Scientist: The target is a YolD-like family protein from Parolsenella, and the binder is a nanobody, each numbered straight along its chain.
Target sequence: MPFSALNGYYDLVREQERTAEPRHAMTEERAERISRMLARLRKGDVISVVHYAHSAYVTTSGVVRQVDATFRTLELAGRGAAPGPRILFEDIWELDWQR
Starting nanobody: EVQLQASGGGLVQAGGSLRLSCAASGSFLLIFPSAWYRQSPGKERELVAKSDYNSITYADSVKGRFTISNDAAKNTVDLQMNSLKPEDTAVYYCNANVFVIRGGRLSLDDVWGQGTQVTVSS

Co-folded model of the target and the binder:
């Protein structure tokens, strides 16, 4: 049975059911942690990112492709020809290395 | 609000070395890109060295002699200048991106430092 088609449906349903939440105010201590990690990231690192998207916080995991200071984005690798997620620095709440 | 402080300039003989350092005030980290520019009297400001997330670029006139580096422990961007020549005489300016908080969100500012004079005597 094609498990991928079923997963796509559940992802859409979960996204529709998310409760809107306001942005959390950034603190100097959190900003310092995020900035230190962004400065250390290299292409190929495996990370998780808590970020504000679609009126709520979500967690996205992936492999770092680029930290782009010009566009102020953290880009994760995509699959095949599709581009990966691009996360604005301003939307980042938490960054962690995956184990 | 965030300021860069450049230091390490001075008078040095031709063939000598200097190390310039640029630090951000406050607790925010210097990140990429970061760069050193210089300006001689009567000339336009020129890029000397730039460190980006993926690459480092040098002006042709300084390749092999100058090295840009970031020091995360000191929160500085440095320029090691070796084999100095009289034509390297200029005011050197640092430029860096610094994370700041703006409107309750993490943002990135492009910030410039005050210049530091480098004078190379023959």
């Amino acid at each position: 049975m094609p498990f991928s088609a079923l997963n796509g449906y559940y992802d859409l349903v979960r996204e529709q059911e998310r409760t809107a939440e306001p942005r959390h105010a950034m603190t100097e201590e959190r900003a310092e942690r995020i900035s230190r990690m962004l400065a250390r990231l290299r292409k190929g690192d495996v990370i998780s990112v808590v970020h504000y998207a679609h009126s709520a916080y979500v967690t996205t995991s992936g492999v770092v492709r680029q930290v782009d200071a010009t566009f102020r984005t953290l880009e994760l690798a995509g699959r095949g020809a599709a581009p990966g997620p691009r996360i604005l620095f301003e939307d980042i709440w938490e960054l962690d290395w995956q184990r | 609000e965030v300021q860069l402080q450049a230091s390490g300039g001075g008078l040095v003989q031709a063939g000598g070395s200097l190390r310039l350092s640029c630090a951000a005030s406050g607790s925010f980290l210097l990140i990429f890109p970061s760069a050193w520019y210089r300006q001689s009297p009567g000339k336009e400001r020129e890029l000397v060295a730039k460190s980006d997330y993926n690459s480092i670029t040098y002006a042709d006139s300084v390749k092999g002699r100058f090295t840009i580096s970031n020091d995360a422990a000191k929160n500085t961007v440095d320029l090691q200048m070796n084999s100095l020549k009289p034509e390297d005489t200029a005011v050197y300016y640092c430029n860096a991106n610094v994370f700041v908080i703006r409107g309750g969100r993490l943002s990135l500012d492009d910030v410039w430092g005050q210049g530091t004079q480098v004078t190379v005597s023959s």
Every effect on binding we discuss is read from a computed interface score, on modelled structures, and no experiment stands behind any of it.

Scientist: Step 1 makes Y53N/V98L in the starting design. Would that likely compromise the binder's hold on the target?

Colleague: Unlikely; the predicted hold tightens, so this pair becomes the best design so far. Y53, in CDR2, hydrogen-bonds through its side chain to the backbone of the target's L41 and R42 and lies against L41 and V67. N53 is smaller and keeps only the bond to L41. Position 98, in CDR3, has no lasting contact before or after. Binder residues I101 and L106 also lose some neighbours, so the contacts don't explain the gain, and the two mutations can't be separated.

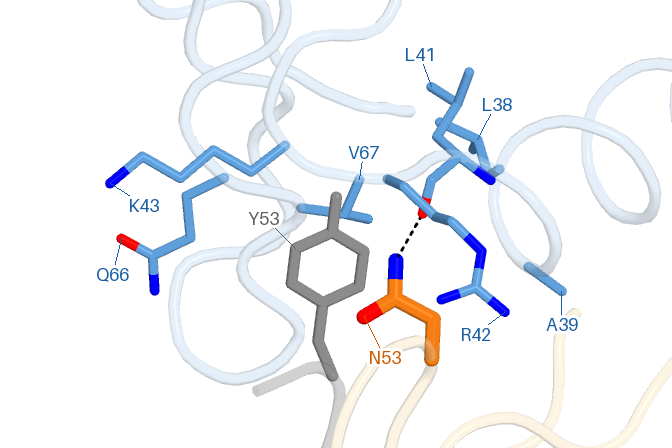
Y53N near the target's L41, R42 and V67, with the old side chain in gray, the new one in orange and the target's residues in blue. Only one of the repeated predictions is pictured each time, with dashes for its possible hydrogen bonds; the text goes by what most predictions agree on, which may be fewer bonds.

Scientist: Step 2 puts L29P/L30P/F32S into CDR1 of that design. Does it leave the binding affinity intact?

Colleague: Yes, predicted affinity is about the same, and the best design so far stands. L29 rests on the target's A31 and E32, L30 on S35 and R36, and F32 on A39 and V67. Afterwards P29 takes over S35, R36 and A39, while P30 and S32 hardly reach the target. The loop seems to resettle: binder residue F28 now covers A31 and E32, and S27 gains a backbone hydrogen bond to R36. Those new contacts may offset the lost ones, including N53's bond to L41.

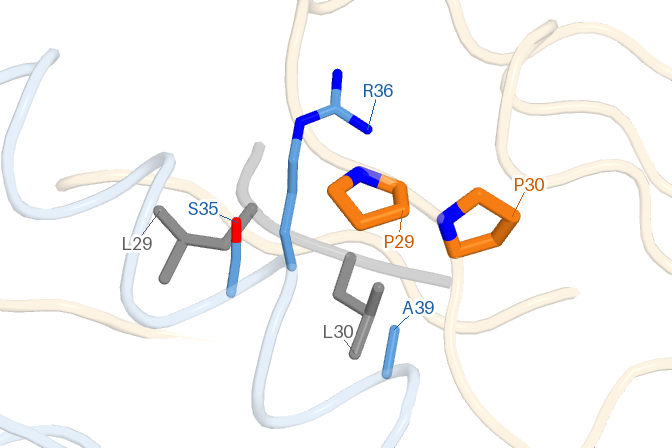
L29P and L30P beside the target's S35, R36 and A39, with the old binder laid onto the new pose.

Scientist: Step 3 is N53Y/G104P/L108G. How would you classify its effect on binding: increased, decreased or unchanged?

Colleague: Decreased, by a wide margin, in the predictions; the best design so far is kept. No trustworthy docked arrangement emerges, so there are no new contacts to read. Before the change, N53 bonds to the backbone of the target's L41, G104 pairs backbone to backbone with M26, and L108 sits against A69, R72 and F89. Tyrosine at 53 was already present in the starting design, which did have a modelled interface, so suspicion falls on the two CDR3 mutations. That is only an inference.

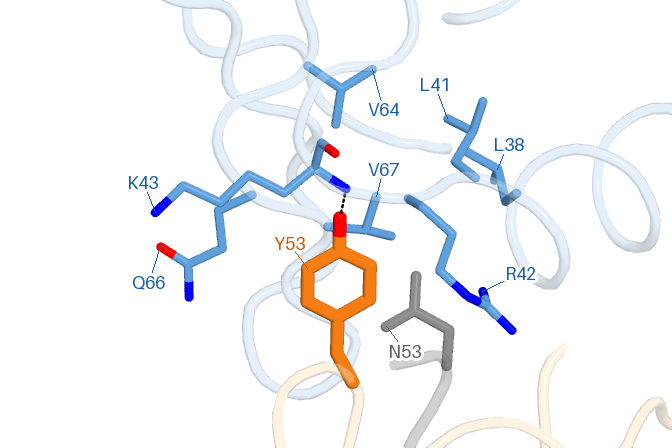
N53Y near the target's L41, R42 and V67.

Scientist: Step 4 tries F32R/N53K/L108E. Is that variant a gain or a loss for binding, in your view?

Colleague: Seemingly a loss, and a large one by prediction, so it isn't carried forward. Again the model settles on no reliable pose. F32 had covered the target's A39 and V67, and L108 had covered A69, R72 and F89. Both greasy side chains become charged, which probably suits the nonpolar parts of those surfaces poorly. N53K changes as well, so the blame can't be divided.

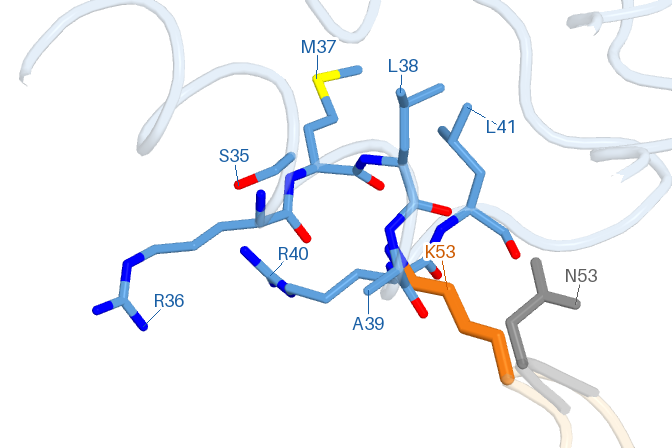
N53K near the target's L38, A39 and L41, with the variant laid onto the earlier design's pose.

Scientist: Suppose L108A alone were introduced in step 5. What would happen to binding?

Colleague: Probably little change, according to the predictions, and the best design so far remains. A108 is too short to keep L108's contacts with the target's A69 and R72, but it still meets F89 and keeps its backbone hydrogen bond to R72. Nearby, binder residue N97 picks up A69 and L106 picks up F89, while P33 lets go of A69. That reshuffling may make up for the lost bulk.

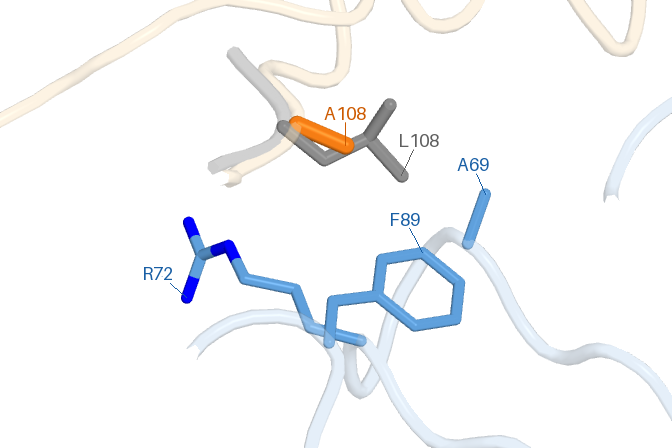
L108A beside the target's A69, R72 and F89.

Scientist: Step 6 combines F32L/N54Y/L106Y. Gain, loss or neutral?

Colleague: Loss, and a heavy one as modelled; the mutations are dropped. The prediction can't place the binder with any certainty. Until now F32 lies on the target's A39 and V67, N54 only grazes L41, R42 and K43, and L106, in CDR3, rests on I34. Tyrosine at 106 would bring extra size and a polar hydroxyl to that nonpolar contact, a possible cause, but the other two mutations can't be cleared.

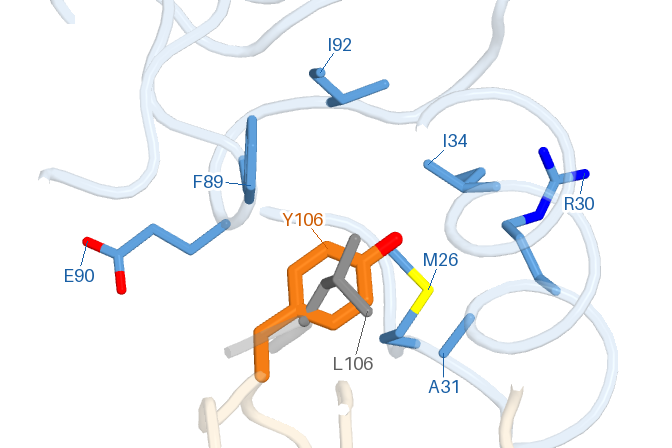
L106Y near the target's A31, I34 and F89.

Scientist: Step 7 is F99Y/L108P. Would it likely compromise the hold on the target?

Colleague: Yes, the hold is predicted to be badly compromised, so the best design so far is unchanged. The variant has no dependable modelled pose. F99, in CDR3, normally sits against the target's S35, L38 and F89. L108 uses its backbone to bond to R72, and proline's rigid ring may disturb that stretch. The pair was tested together, so F99Y could share the blame.

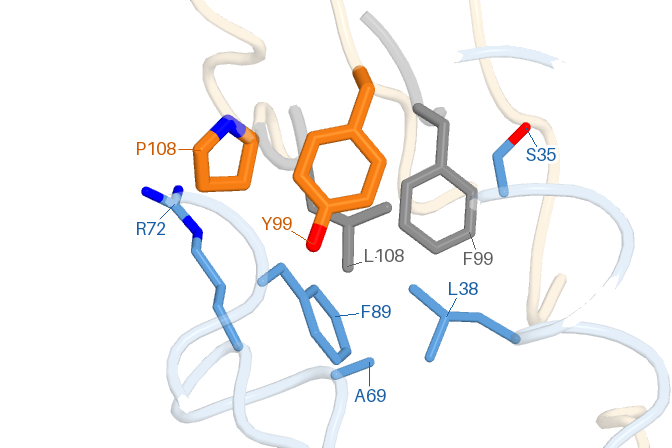
F99Y and L108P near the target's S35, L38, R72 and F89, with the variant laid onto the earlier design's pose.

Scientist: Step 8 is L30Q on its own. Does it leave the affinity intact?

Colleague: Yes, predicted affinity is essentially intact, with no improvement to carry forward. Q30 stays against the target's S35 and R36, as L30 did, and also reaches A39. Those neighbours are partly polar, which may be why a polar side chain of similar length is tolerated here. Binder residue L106 also gains contact with F89.

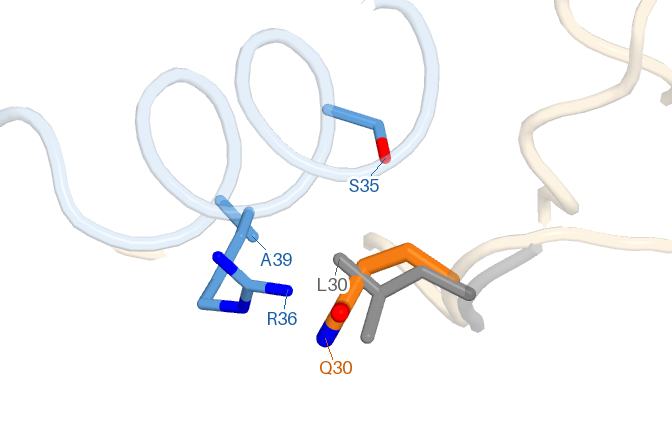
L30Q beside the target's S35, R36 and A39.

Scientist: Step 9 makes P33E/F99Y. Increased, decreased or unchanged?

Colleague: Decreased, by prediction, though less drastically than in step 7; the best design so far holds its place. Y99 keeps all of F99's neighbours: the target's S35, L38 and F89. P33, in CDR1, had rested on A69, and E33 scarcely meets it. Binder residue F32 also loses A39. A charged side chain beside a small nonpolar alanine is a plausible problem, but F99Y isn't ruled out.

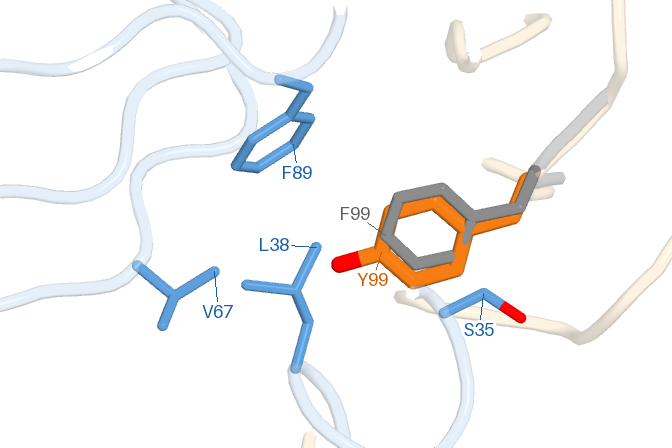
F99Y beside the target's S35, L38 and F89.

Scientist: Step 10 is G104K. A gain or a loss?

Colleague: Seemingly neither; the prediction is a wash, and G104 stays. The backbone pairing with the target's M26 survives, and the new lysine side chain lies along A25. Since that pairing doesn't depend on a side chain, the tolerance makes sense, though the added contact brings no predicted benefit.

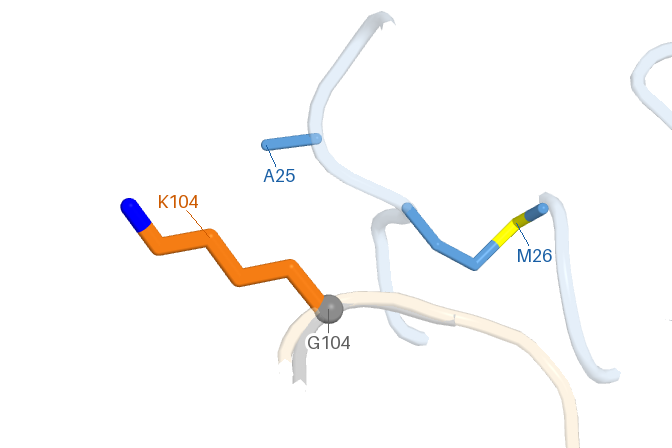
G104K beside the target's A25 and M26.

Scientist: Suppose F99N were introduced by itself in step 11. What then?

Colleague: Binding would probably weaken a great deal, the model suggests, so F99 is retained. N99 gains a hydrogen bond to the target's S35 but gives up L38 and F89. The likely reason is that a smaller, polar side chain can't replace the aromatic bulk on that nonpolar surface. Here the mutation stands alone, so the predicted loss belongs to it.

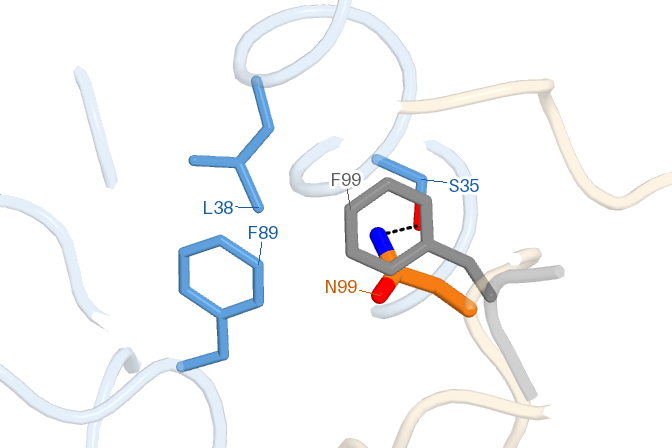
F99N beside the target's S35, L38 and F89.

Scientist: Step 12 brings L30V/F32L/N54D. How would you label it: gain, loss or neutral?

Colleague: Gain, as predicted, and all three mutations join the best design so far. V30 keeps L30's place on the target's S35 and R36. L32 stays on A39 but gives up V67. The clearest change is in CDR2: N54 had only light contact, whereas D54 lies against R42 and K43 and hydrogen-bonds to K43's backbone. A negative charge beside two positive residues is a reasonable explanation, but the three mutations haven't been tested apart.

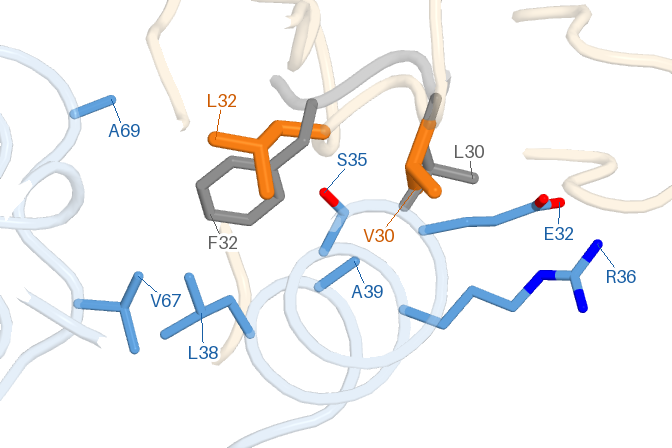
L30V and F32L near the target's S35, R36, A39 and V67.

Scientist: On that new design, step 13 makes D54Q/F99N/L108D. Would it likely compromise the hold?

Colleague: Yes, severely, in the predictions, and the best design so far is untouched. No believable pose comes out. D54 loses its charge near the target's R42 and K43, and L108D puts a charge where leucine had covered A69, R72 and F89. F99N was already predicted to be very costly alone in step 11, so it probably contributes here too. The shares of the other two are unknown.

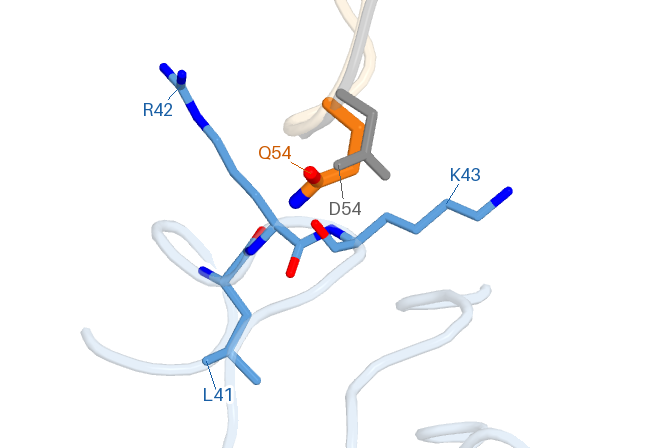
D54Q near the target's L41, R42 and K43, with the variant laid onto the earlier design's pose.

Scientist: Step 14 is N53F/D54L/L108T. Is affinity left intact?

Colleague: No, predicted affinity drops, so the mutations are set aside. N53 had bonded to the backbone of the target's L38 and L41; F53 lies on V67 instead. L54 still touches R42 and K43 but loses the bond to K43's backbone. T108 actually gains hydrogen bonds, to R72 and to A69's backbone. The likelier cost is in CDR2, where nonpolar side chains can't replace those bonds, though the trio isn't separated.

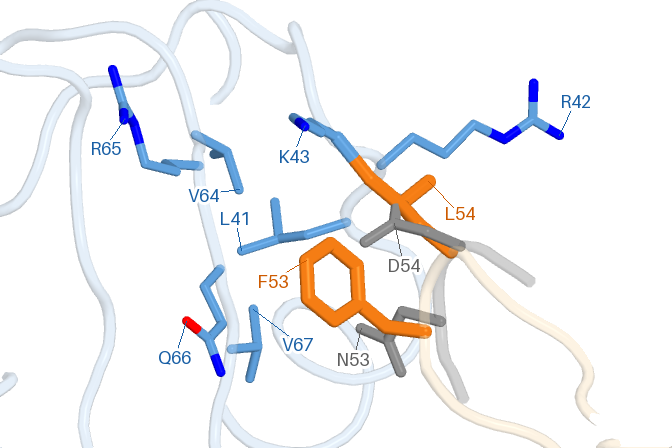
N53F and D54L near the target's L41, R42, K43 and V67.

Scientist: And step 15, L29Y/N53L/R105W: increased, decreased or unchanged?

Colleague: Decreased, with a large predicted loss; nothing is carried forward. The whole binder shifts. Y29 leaves the target's A31 and E32 for S35, R36 and A39, displacing V30 from S35 and R36. L53 ends up by Q66 and D68. R105, in CDR3, had formed a salt bridge with E90, and uncharged W105 can't, keeping only R23. That lost charge pairing may matter, but three mutations and a moved pose blur the cause.

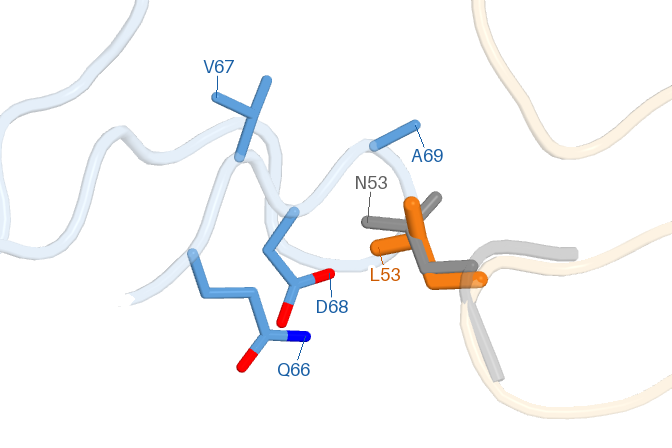
N53L near the target's Q66, V67 and D68, with the old binder laid onto the new pose.

Scientist: Step 16 is V30F/L32V/R105D. Gain or loss, in your view?

Colleague: Seemingly a loss, again large by prediction, and the best design so far stays. F30 keeps the target's S35 and R36 and adds A39, and V32 still meets A39. D105 swaps partners, forming a salt bridge with R23 while sitting against E90. Two negative side chains side by side probably repel each other, which would fit the result, though the CDR1 mutations came along too.

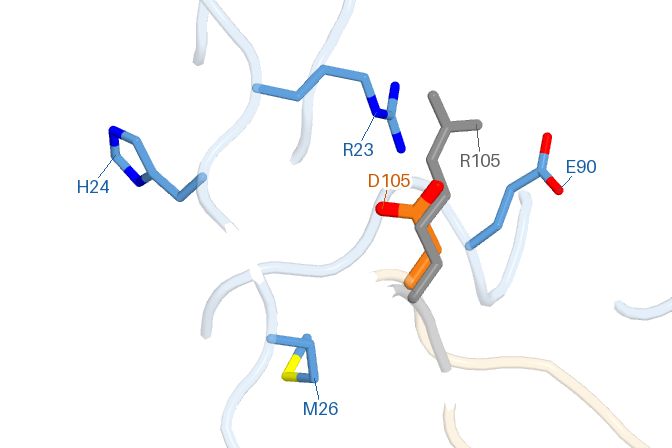
R105D near the target's R23 and E90.

Scientist: Suppose P33A were introduced alone in step 17?

Colleague: Binding would likely improve, the model predicts, and A33 enters the best design so far. Neither P33, in this design, nor A33 has a lasting contact of its own. The difference shows up next door: binder residue L32 now reaches the target's V67, A69 and F89 as well as A39. Losing proline's rigidity may let the loop settle better. The price is small: N53's bond to L38 and D54's packing against K43.

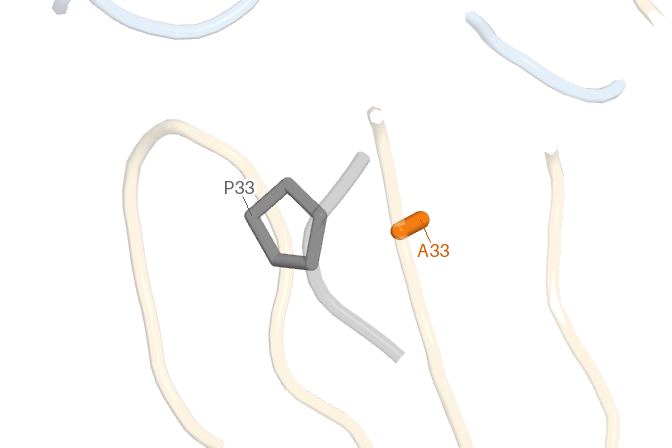
P33A in CDR1, where no target residue is close enough to be drawn.

Scientist: Step 18 makes V30S/R105S/L106W. Gain, loss or neutral?

Colleague: Loss, and a big one in the predictions, so all three are left out. W106 spreads over the target's M26, A31, I34, S35, L38 and F89, far more than L106 covered. Yet S105 loses the salt bridge to E90, G104 loses its backbone pairing with M26, and I101 loses A31. S30 does bond to S35. Perhaps the bulky tryptophan pushes its neighbours out of place, but its effect can't be isolated.

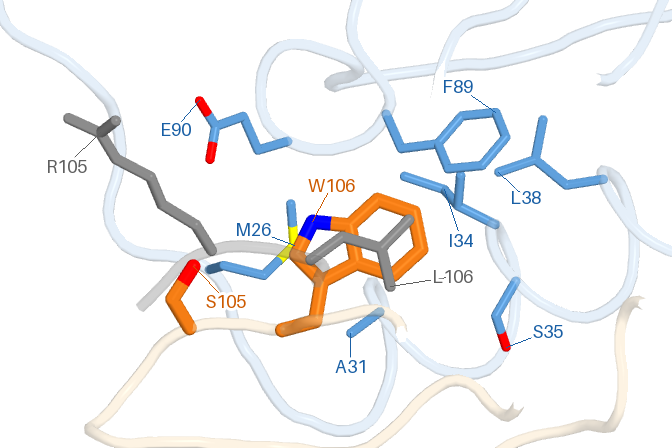
L106W and R105S near the target's M26, I34, F89 and E90.

Scientist: Step 19 is G104N/S107G. Would that compromise the hold?

Colleague: Unlikely; the predicted hold stays about the same, and the best design so far is kept. N104 preserves the backbone pairing with the target's M26, and position 107 has no lasting contact either way. With the interface so little altered, a flat result is unsurprising.

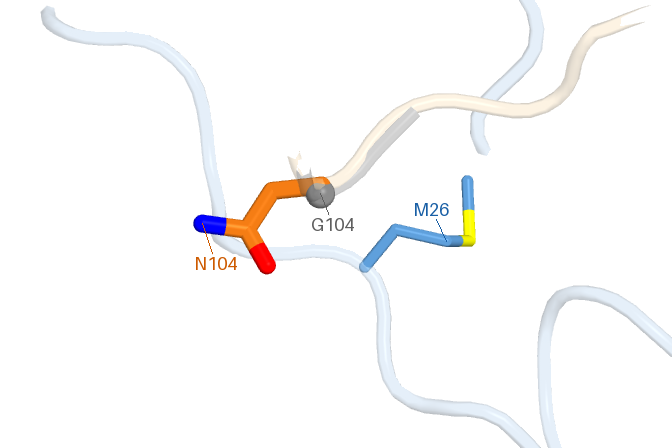
G104N beside the target's M26.

Scientist: So which design is best overall?

Colleague: The one reached at step 17. It carries L30V/F32L/P33A/Y53N/N54D/V98L and is predicted to bind far better than the start.
Final nanobody: EVQLQASGGGLVQAGGSLRLSCAASGSFLVILASAWYRQSPGKERELVAKSDNDSITYADSVKGRFTISNDAAKNTVDLQMNSLKPEDTAVYYCNANLFVIRGGRLSLDDVWGQGTQVTVSS

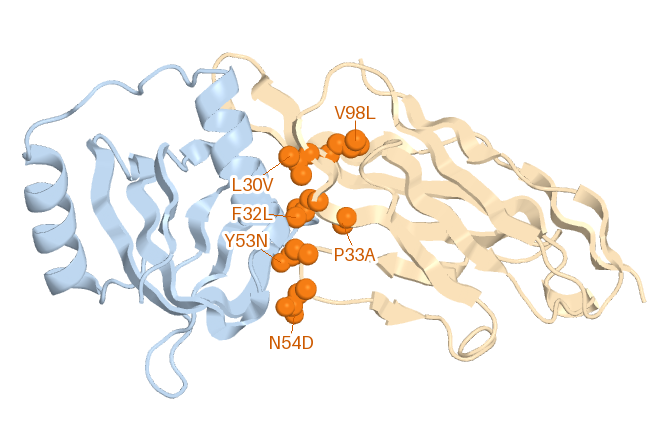
The whole final complex, with the target in pale blue, the binder in pale orange and the side chains that differ from the start as orange spheres.

Scientist: What does this target want from a binder?

Colleague: The predictions favor a greasy core with polar and charged contacts around it. F99 is the best-supported anchor: it needs aromatic bulk against the target's L38 and F89, and asparagine there is costly. Tyrosine keeps the contacts but appears only in losing combinations. Keep L106 on I34, since tyrosine and tryptophan both came with large losses. At 108, leucine or alanine works; avoid glycine, proline and acids, though those were never tested alone.

In CDR1, L32 covers A39, V67, A69 and F89, helped by alanine rather than proline at 33. Position 30 accepts leucine, valine or glutamine. In CDR2, favor N53 for its bond to L41's backbone and D54 beside the positive R42 and K43. Keep R105 for its salt bridge with E90; every replacement came with a large predicted loss, always in company. Position 104 tolerates lysine or asparagine as long as its backbone pairing with M26 survives, but proline there is a risk.